Side-chain replacements in an antibody Fv designed against ThiS

The target was the sulfur carrier protein ThiS from Chloroflexota.

Target sequence: MSIIEIERCKQLILNVTINGELRQFSKEILLPELLKNLGVNERFIAIAYNGSVLRREEIGSVTLKDGDILELVRPVGGG

Starting Fv, with heavy (HC) and light (LC) chains each numbered sequentially: VH: QVQLQESGPGLVEPSGTLSLTCAVSGGSFKDSDILTWVRQTPGTGLEWIGEIYLDGSTNYNPSLKSRVTISVDKSKNQFSLKLSSVIAADTAAYYCARVVPSRVIEYYWGQGTLVTVSS VL: DIQMTQSPSSLSASVGDRVSITCRASQNIGKDLNWYQQKPGKAPKLLINAATTLQSGVPSRVSGSGSGTDFTLTISSLQSEDFATYYCQQDYSLWLTFGQGTKVEIK

This is the structural model for those sequences.
């Protein structure tokens, strides 16, 4: 297997860090789809995408890329 | 104690605009709150109208989306519903609700208010 | 839209009876299913969120089960305060939907 073929295999695998844990995907994935695969209801969490907290309207338009970092945080108790 | 109370006209003429305000007392809004309107008709049960987050983002029931506006006023601790071009089928009890995400998700409901669409 | 189908639409039962109400989703919704109780003239009251999690103050005779498409609310020994209408509701999608309700009446 050539170096080029090895790099193409790496490009077919997306590496996304979620709460400090590396996860691998074989294709591009929308953030809402990722959250559903994780069993996470987006209504009830805050999301930091590459260090920036997403607005609710932004969640549906995020496509995860290789090297992306997600932090999924449940809000601590309200009043 | 957190309390929600709907207010607004109980009678609206056909083709007019239904306008309700939900006043929240006993605590200020949190950034993660979900502020919701639900209605209930005698024949159809519960129907979700839509929701708004404090960042202004909204999700609306697709069947109502063209006629619905939900807004929030953080300084007054209130959020509102406007439903335009009303018809008789919009006659319902309207409820506001506040969902507070935390370790235990808390739901707070208003008492509901009847709005009748009639000339 | 995710359709939520409850059955039965009504049932008659006596104090002490075990009752079960089912809710079927038109697609897999994981565990994103809530159960509400509503008495005449009152707002709905959340009993169970996430299919199985009892809300504070809800008696242990009330339980929820299921995942995916099929969900059940069970009251193990019916009490007089349990006569009400029960609704399931999915919060899996951005557009929430309720079941049509199940009225639990005294026999």
């Amino acid at each position: 297997m050539s170096i080029i073929e090895i790099e193409r295999c790496k490009q077919l695998i997306l590496n996304v860090t979620i709460n400090g844990e590396l996860r691998q995907f074989s294709k591009e994935i929308l953030l809402p789809e990722l959250l559903k695969n994780l069993g996470v209801n987006e209504r009830f969490i805050a999301i930091a995408y590459n260090g920036s907290v997403l607005r609710r309207e932004e969640i549906g338009s995020v496509t995860l890329k290789d090297g992306d970092i997600l932090e999924l945080v449940r809000p601590v108790g309200g009043g | 104690q957190v309390q929600l109370q709907e207010s607004g006209p109980g009678l609206v003429e056909p083709s007019g605009t239904l306008s309700l305000t939900c006043a929240v007392s006993g605590g200020s809004f949190k950034d993660s709150d979900i502020l919701t309107w639900v209605r209930q008709t005698p024949g159809t049960g519960l129907e979700w109208i839509g929701e708004i987050y404090l960042d202004g983002s909204t999700n609306y029931n697709p069947s109502l989306k063209s006629r619905v506006t939900i807004s929030v006023d953080k300084s007054k601790n209130q959020f509102s519903l406007k439903l335009s071009s009303v018809i008789a089928a919009d006659t319902a009890a309207y409820y506001c609700a506040r969902v507070v995400p935390s370790r235990v998700i808390e739901y707070y409901w208003g008492q509901g208010t009847l709005v009748t669409v009639s000339s | 839209d995710i359709q939520m189908t409850q059955s039965p639409s009504s049932l008659s039962a006596s104090v002490g009876d075990r009752v079960s109400i089912t809710c079927r989703a038109s697609q897999n919704i994981g565990k994103d299913l809530n159960w509400y109780q509503q008495k005449p003239g009152k707002a709905p009251k959340l009993l169970i969120n996430a299919a199985t999690t009892l809300q504070s103050g809800v008696p242990s005779r009330v339980s929820g089960s299921g995942s995916g498409t099929d969900f059940t609310l069970t009251i193990s020994s019916l009490q007089s305060e349990d006569f009400a209408t029960y609704y399931c509701q999915q919060d899996y999608s951005l557009w929430l939907t309720f079941g049509q309700g199940t009225k639990v009446e005294i026999k």

All structures and outcomes described here are computed predictions, and none has been tested by experiment.

1. The first variant combined HC P101A with LC D91N/S93F/L94F. HC P101 had rested against target F44, LC D91 had hydrogen-bonded to target N41 and R43, and the backbones of LC S93 and L94 had also bonded to R43. The predicted interaction was far weaker than that of the starting design. No reliable pose emerged. Losing a negative charge near an arginine while adding two rings may have disturbed this site.

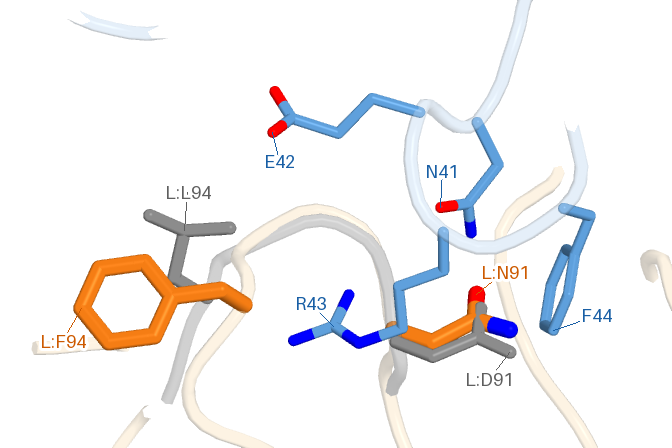
LC D91N/L94F superposed on the earlier pose near target N41, E42, R43 and F44, with old side chains gray, new ones orange and target residues blue. Only one of the repeated predictions is pictured each time, with dashes for its possible hydrogen bonds; the text goes by what most predictions agree on, which may be fewer bonds.

2. HC S32N and LC L94F replaced a serine lying against target P75 and the leucine whose backbone bonded to target R43. The model indicated poorer binding than for the starting design. It could not place the variant with confidence, so crowding by either larger side chain was only a possible explanation.

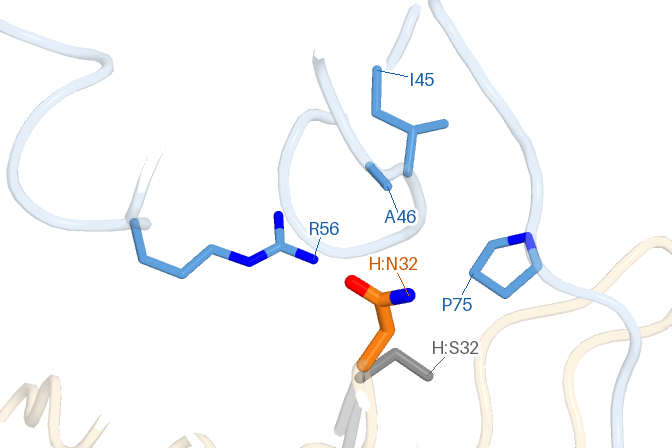
HC S32N with target I45, A46, R56 and P75.

3. HC V100I and LC G30N altered a valine that grazed target G78 and a glycine with no lasting contact. The pair was predicted to make a better binder, and it became the best design so far. HC I100 held no steady contact, whereas LC N30 hydrogen-bonded to the backbone of target K36. An amide suits an exposed backbone group and offered the likelier explanation, though neither replacement was tried alone.

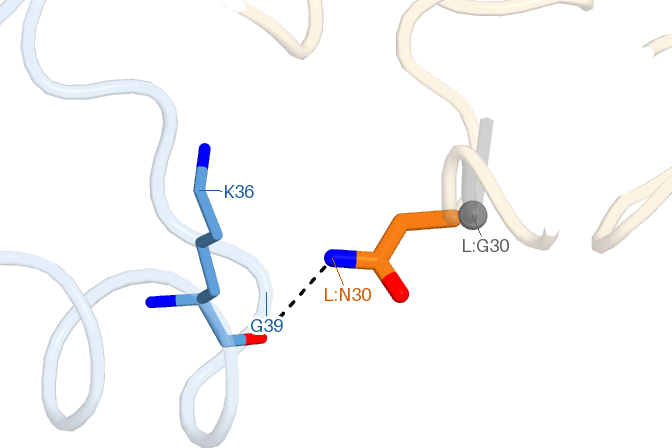
LC G30N with target K36 and G39.

4. HC S32G/V99T removed the serine side chain beside target P75 and made polar a valine at the edge of target F44. With both in place, predicted binding was much weaker than for the best design so far. The pose shifted, neither new residue kept a contact, and HC D55 lost its bond to the backbone of target R56. A hydroxyl may have been a poor neighbor for the phenyl ring.

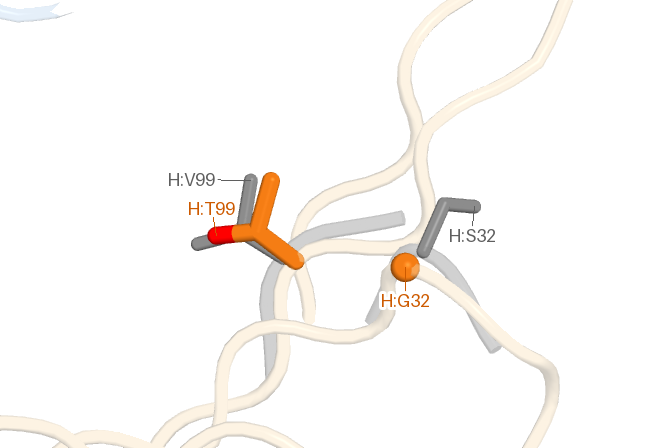
HC S32G/V99T, with the earlier binder superposed on the variant's pose and no target residue near enough to draw.

5. HC S32G was next joined to LC N30G/D32N. The original residues had met target P75, the K36 backbone and N41, respectively. The modelled interaction lost a great deal of strength, and no dependable pose was found. Glycine could not supply the side-chain bond of LC N30, and neutralizing LC D32 may have added to the cost.

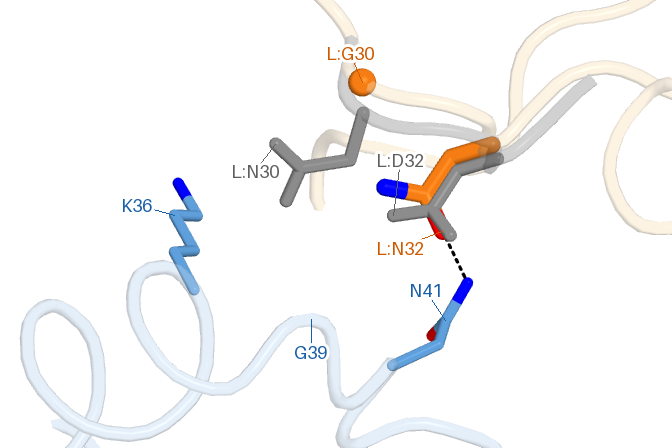
LC N30G/D32N with target K36, G39 and N41.

6. HC S102R/E106I changed two residues that only brushed the target's C-terminal tail, the serine at R74, P75 and G77 and the glutamate at G78 and G79. The variant was expected to bind far worse. Its placement was uncertain, but a long cation near target R74 could have brought both crowding and repulsion.

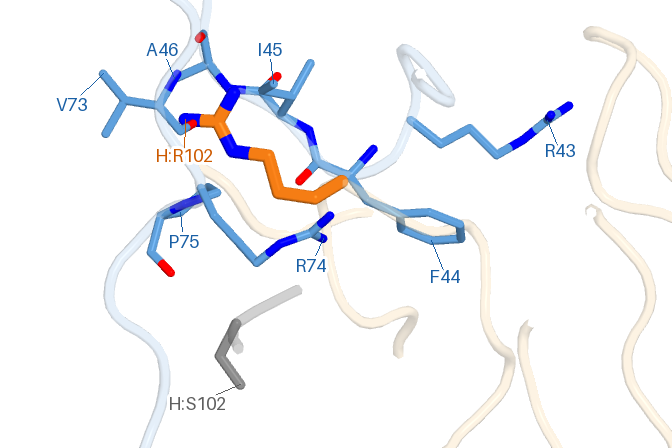
HC S102R superposed on the earlier pose among target R43, F44, I45, A46, V73, R74 and P75.

7. HC S102T/Y107F accompanied LC L94I/L96G. HC S102 had skimmed the tail and HC Y107 target F44, while both leucines had met target R43, L94 through its backbone and L96 by packing. The set was predicted to leave a much poorer binder, with no settled pose. Removing the LC L96 side chain plausibly deprived the arginine of support, although the four effects could not be separated.

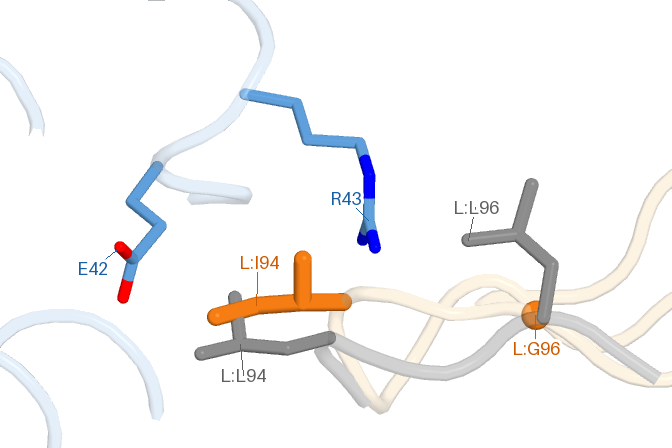
LC L94I/L96G superposed on the earlier pose beside target E42 and R43.

8. HC S32G and LC D32N, at the contacts with target P75 and N41, were tried with LC N30 retained. Computed binding was again far weaker, and the pose remained unresolved. Keeping LC N30 was therefore not enough to rescue the pair. The carboxylate of LC D32 may have mattered, but its replacement was never separated from HC S32G.

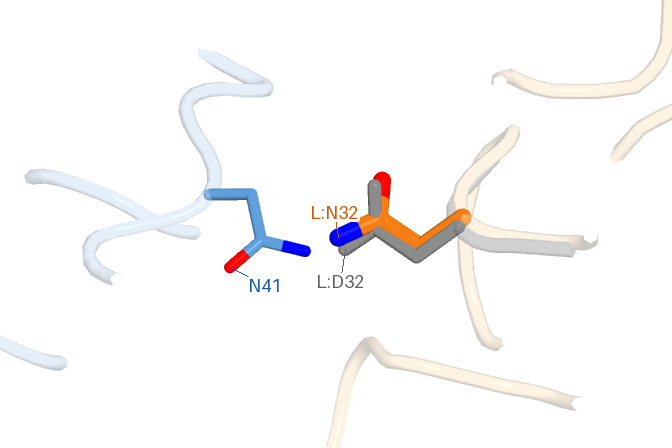
LC D32N superposed on the earlier pose next to target N41.

9. HC I34M was combined with LC N30D/D91E. HC I34 and LC D91 had both engaged target R43 and F44, with D91 also bonding to N41, and LC N30 had bonded to the K36 backbone. The predicted interaction weakened sharply. In a different pose, HC M34 only grazed target R74, LC E91 grazed R74 and G77, and LC D30 had no stable partner. Since LC E91 kept the original charge, side-chain length and shape probably mattered as well.

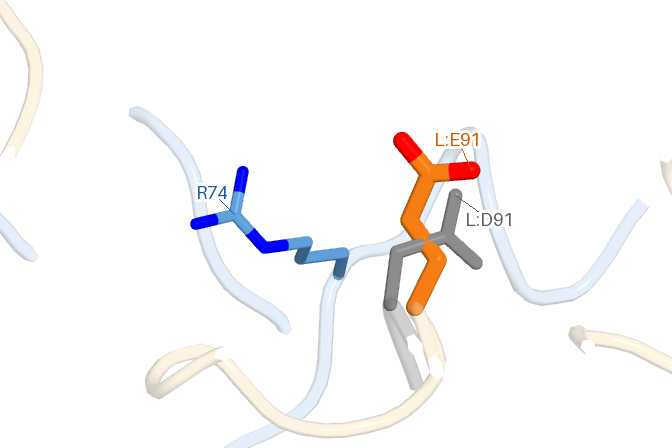
LC D91E near target R74, with the earlier binder superposed on the variant's pose.

10. LC Y92V/L94F replaced a tyrosine that packed against target K36 and bonded to it through the backbone, along with the leucine at target R43. The model indicated far worse binding and gave no trustworthy pose. All three variants containing LC F94 had now lost ground, suggesting that the ring fitted badly, though it never appeared alone.

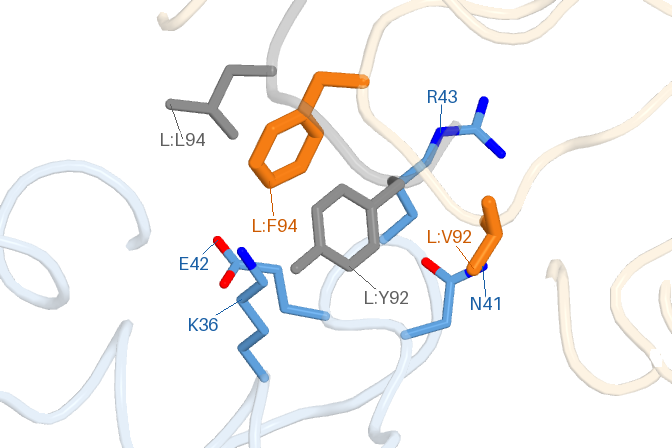
LC Y92V/L94F with target K36, N41, E42 and R43.

11. HC N59F/S102G and LC Y92Q changed an asparagine without a steady partner, the serine skimming the tail and the tyrosine on target K36. They were predicted to yield a better binder, which became the best design so far. HC F59 packed against target R56 and E57, HC G102 lightly touched P75 and G77, and LC Q92 still lay against K36. New hydrogen bonds joined HC S57 to target R56, HC T58 to E57 and LC N28 to K36, while the backbones of LC D91, S93 and L94 lost theirs to R43. A ring can cover the aliphatic stems of charged residues, which may have helped offset those losses.

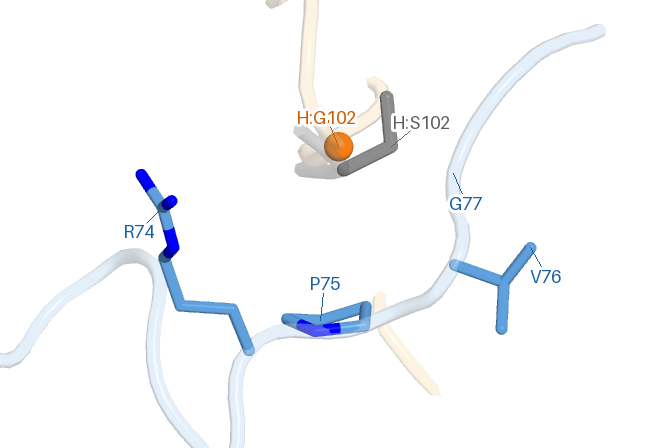
HC S102G with target R74, P75, V76 and G77.

12. HC I34K/Y53N/E106D altered the isoleucine on target R43 and F44, a tyrosine against R56 and the glutamate near the tail's end. Predicted binding was much weaker than for the best design so far, and no pose was convincing. Lysine would have put a positive charge beside target R43, and asparagine would have offered R56 less surface than a ring.

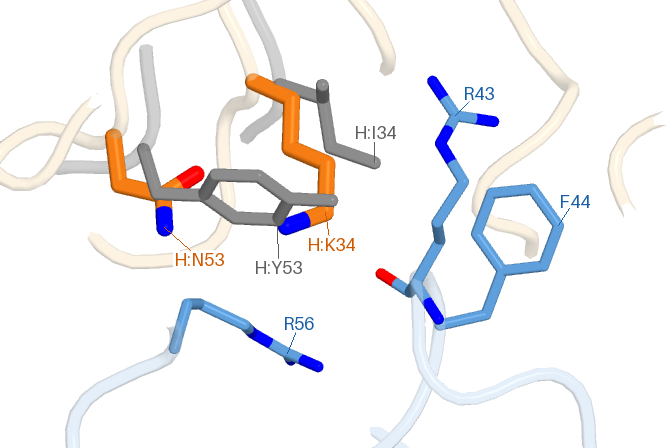
HC I34K/Y53N superposed on the earlier pose with target R43, F44 and R56.

13. HC K30Q/I34E/D55Q was paired with LC N28Y. HC K30 had touched target G79, HC I34 had met R43 and F44, HC D55 had bonded to R55 and the R56 backbone, and LC N28 had bonded to K36. The computed interaction lost much of its strength. Without a reliable pose the cause stayed uncertain, but a carboxylate against target F44 and the loss of the short HC D55 acceptor were both plausible.

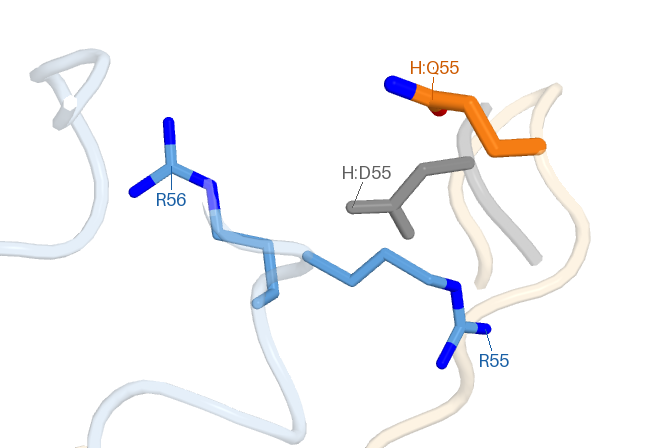
HC D55Q superposed on the earlier pose with target R55 and R56.

14. HC F59N/I100V and LC N30G/Q92Y restored the starting sequence except for HC G102. The outgoing HC residues had packed against target R56, E57 and G78, and both LC residues had met K36. The variant was expected to bind far worse. HC N59 and LC G30 made no lasting contact, HC V100 only grazed G78, and LC Y92 regained its bond to K36. The three backbone bonds to R43 returned, while those gained in variant 11 disappeared. HC G102 alone apparently could not sustain the gains, which seemed to depend on some of the four reverted residues.

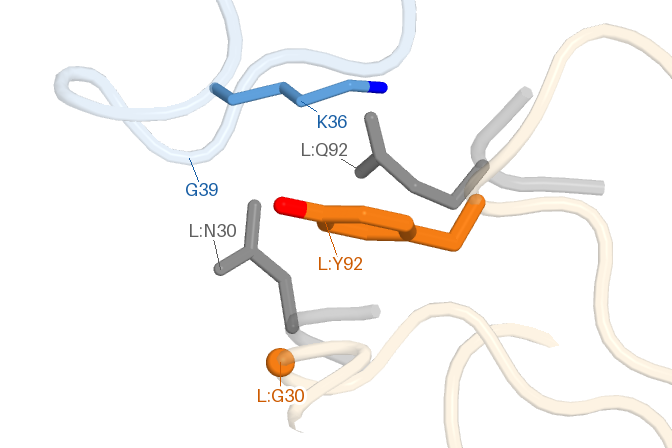
LC N30G/Q92Y with target K36 and G39.

15. HC I34R and LC N28D/L94V replaced residues lying against target R43 and F44, K36, and E42, respectively. The prediction was a much poorer binder, in a different pose. HC R34 bonded to the backbone of target G79 but sat near the like charge of R74, and LC D28 lost contact. LC V94 packed against target I45, L72 and V73 and made backbone bonds to L72 and R74. These contacts apparently could not make up for leaving the original site.

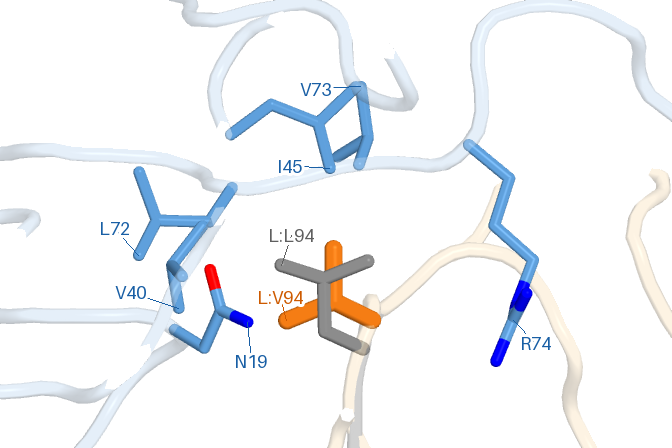
LC L94V among target N19, V40, I45, L72, V73 and R74, with the earlier binder superposed on the variant's pose.

16. HC G56W and LC D91F changed a glycine at the fringe of target R55 and E57 and an aspartate that now formed a salt bridge with R43 besides bonding to N41. Modelled binding was far weaker. HC W56 gained no real contact. LC F91 packed against target N41, R43 and F44 and kept its backbone bond, but lost the salt bridge and the side-chain bond to N41. Packing seemed a poor substitute for those polar contacts, although tryptophan may also have strained the HC loop.

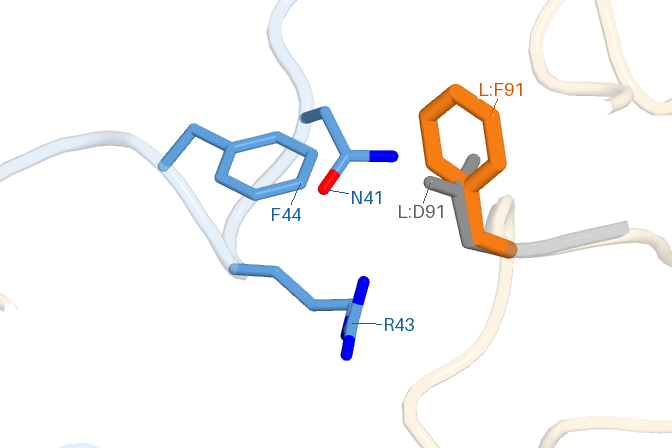
LC D91F with target N41, R43 and F44.

17. HC K30G/S32G/R103E/E106K changed four residues along the tail. HC K30 had rested on target G79 and HC S32 on P75, while HC R103 had brushed P75 and V76, and HC E106 had brushed G78 and G79. The predicted interaction gained strength, and the variant was kept. HC G30 lightly touched target V76 to G78, HC E103 grazed R74, and HC K106 had no steady partner. Backbone-to-backbone bonds formed from HC G32 and D31 to target V76 and from HC S28 to G79, and HC D33 bonded to the G78 backbone. HC P101 and LC D91 lost their packing on F44. The glycines may have let the tail lie closer, but HC G32 had appeared in three losing variants, so any benefit probably depended on its context.

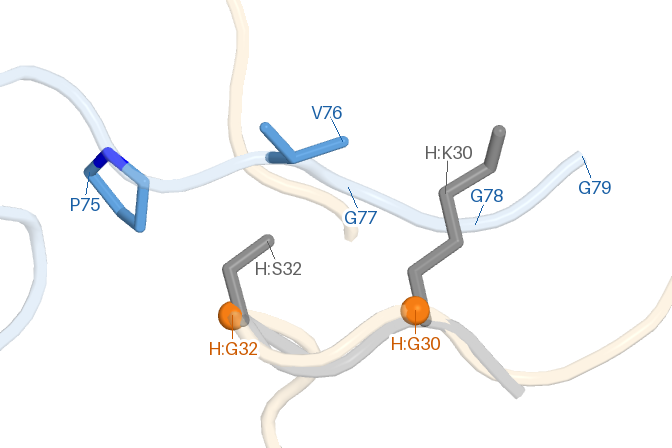
HC K30G/S32G with target P75, V76, G77, G78 and G79.

Variant 17 was the best overall, with a confidently modelled interface and far stronger predicted binding than the starting design. It carried HC K30G/S32G/N59F/V100I/S102G/R103E/E106K and LC G30N/Y92Q.

Final sequence: VH: QVQLQESGPGLVEPSGTLSLTCAVSGGSFGDGDILTWVRQTPGTGLEWIGEIYLDGSTFYNPSLKSRVTISVDKSKNQFSLKLSSVIAADTAAYYCARVIPGEVIKYYWGQGTLVTVSS VL: DIQMTQSPSSLSASVGDRVSITCRASQNINKDLNWYQQKPGKAPKLLINAATTLQSGVPSRVSGSGSGTDFTLTISSLQSEDFATYYCQQDQSLWLTFGQGTKVEIK

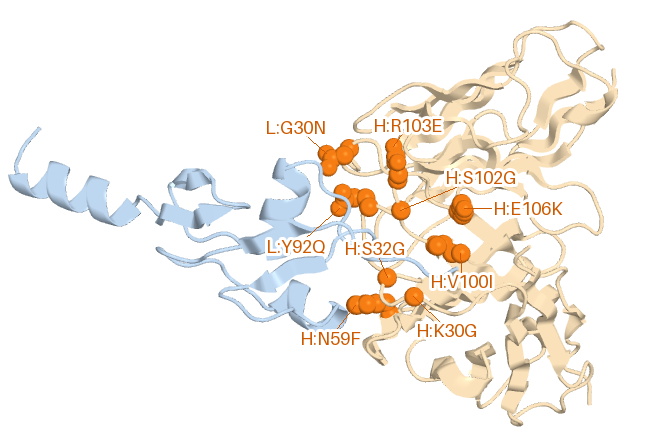
The final complex, with the target pale blue, the binder pale orange and side chains that differ from the start as orange spheres.

The predictions favored a mixture of acidic and nonpolar side chains around target N41, R43 and F44. HC E51 and LC D91 paired with R43, LC D32 and D91 hydrogen-bonded to N41, and HC I34, V99 and I105 and LC L96 provided aliphatic packing. At target R55 to E57, they favored short hydrogen-bonding residues at HC 55 and 57 together with rings at HC 53 and 59. Target K36 was best served by amides at LC 28, 30 and 92. The glycine-rich tail offered mainly backbone, and the preferred design met it with backbone bonds, polar contacts from HC D33 and R98, packing from HC I100 and P101, and glycines at HC 30, 32 and 102.

The predictions argued against charge or methionine at HC 34, replacing either LC D32 or D91, phenylalanine at LC 94, removing the side chain at LC 96, and arginine at HC 102. Because every variant combined several replacements, these preferences remain inferences about the individual positions.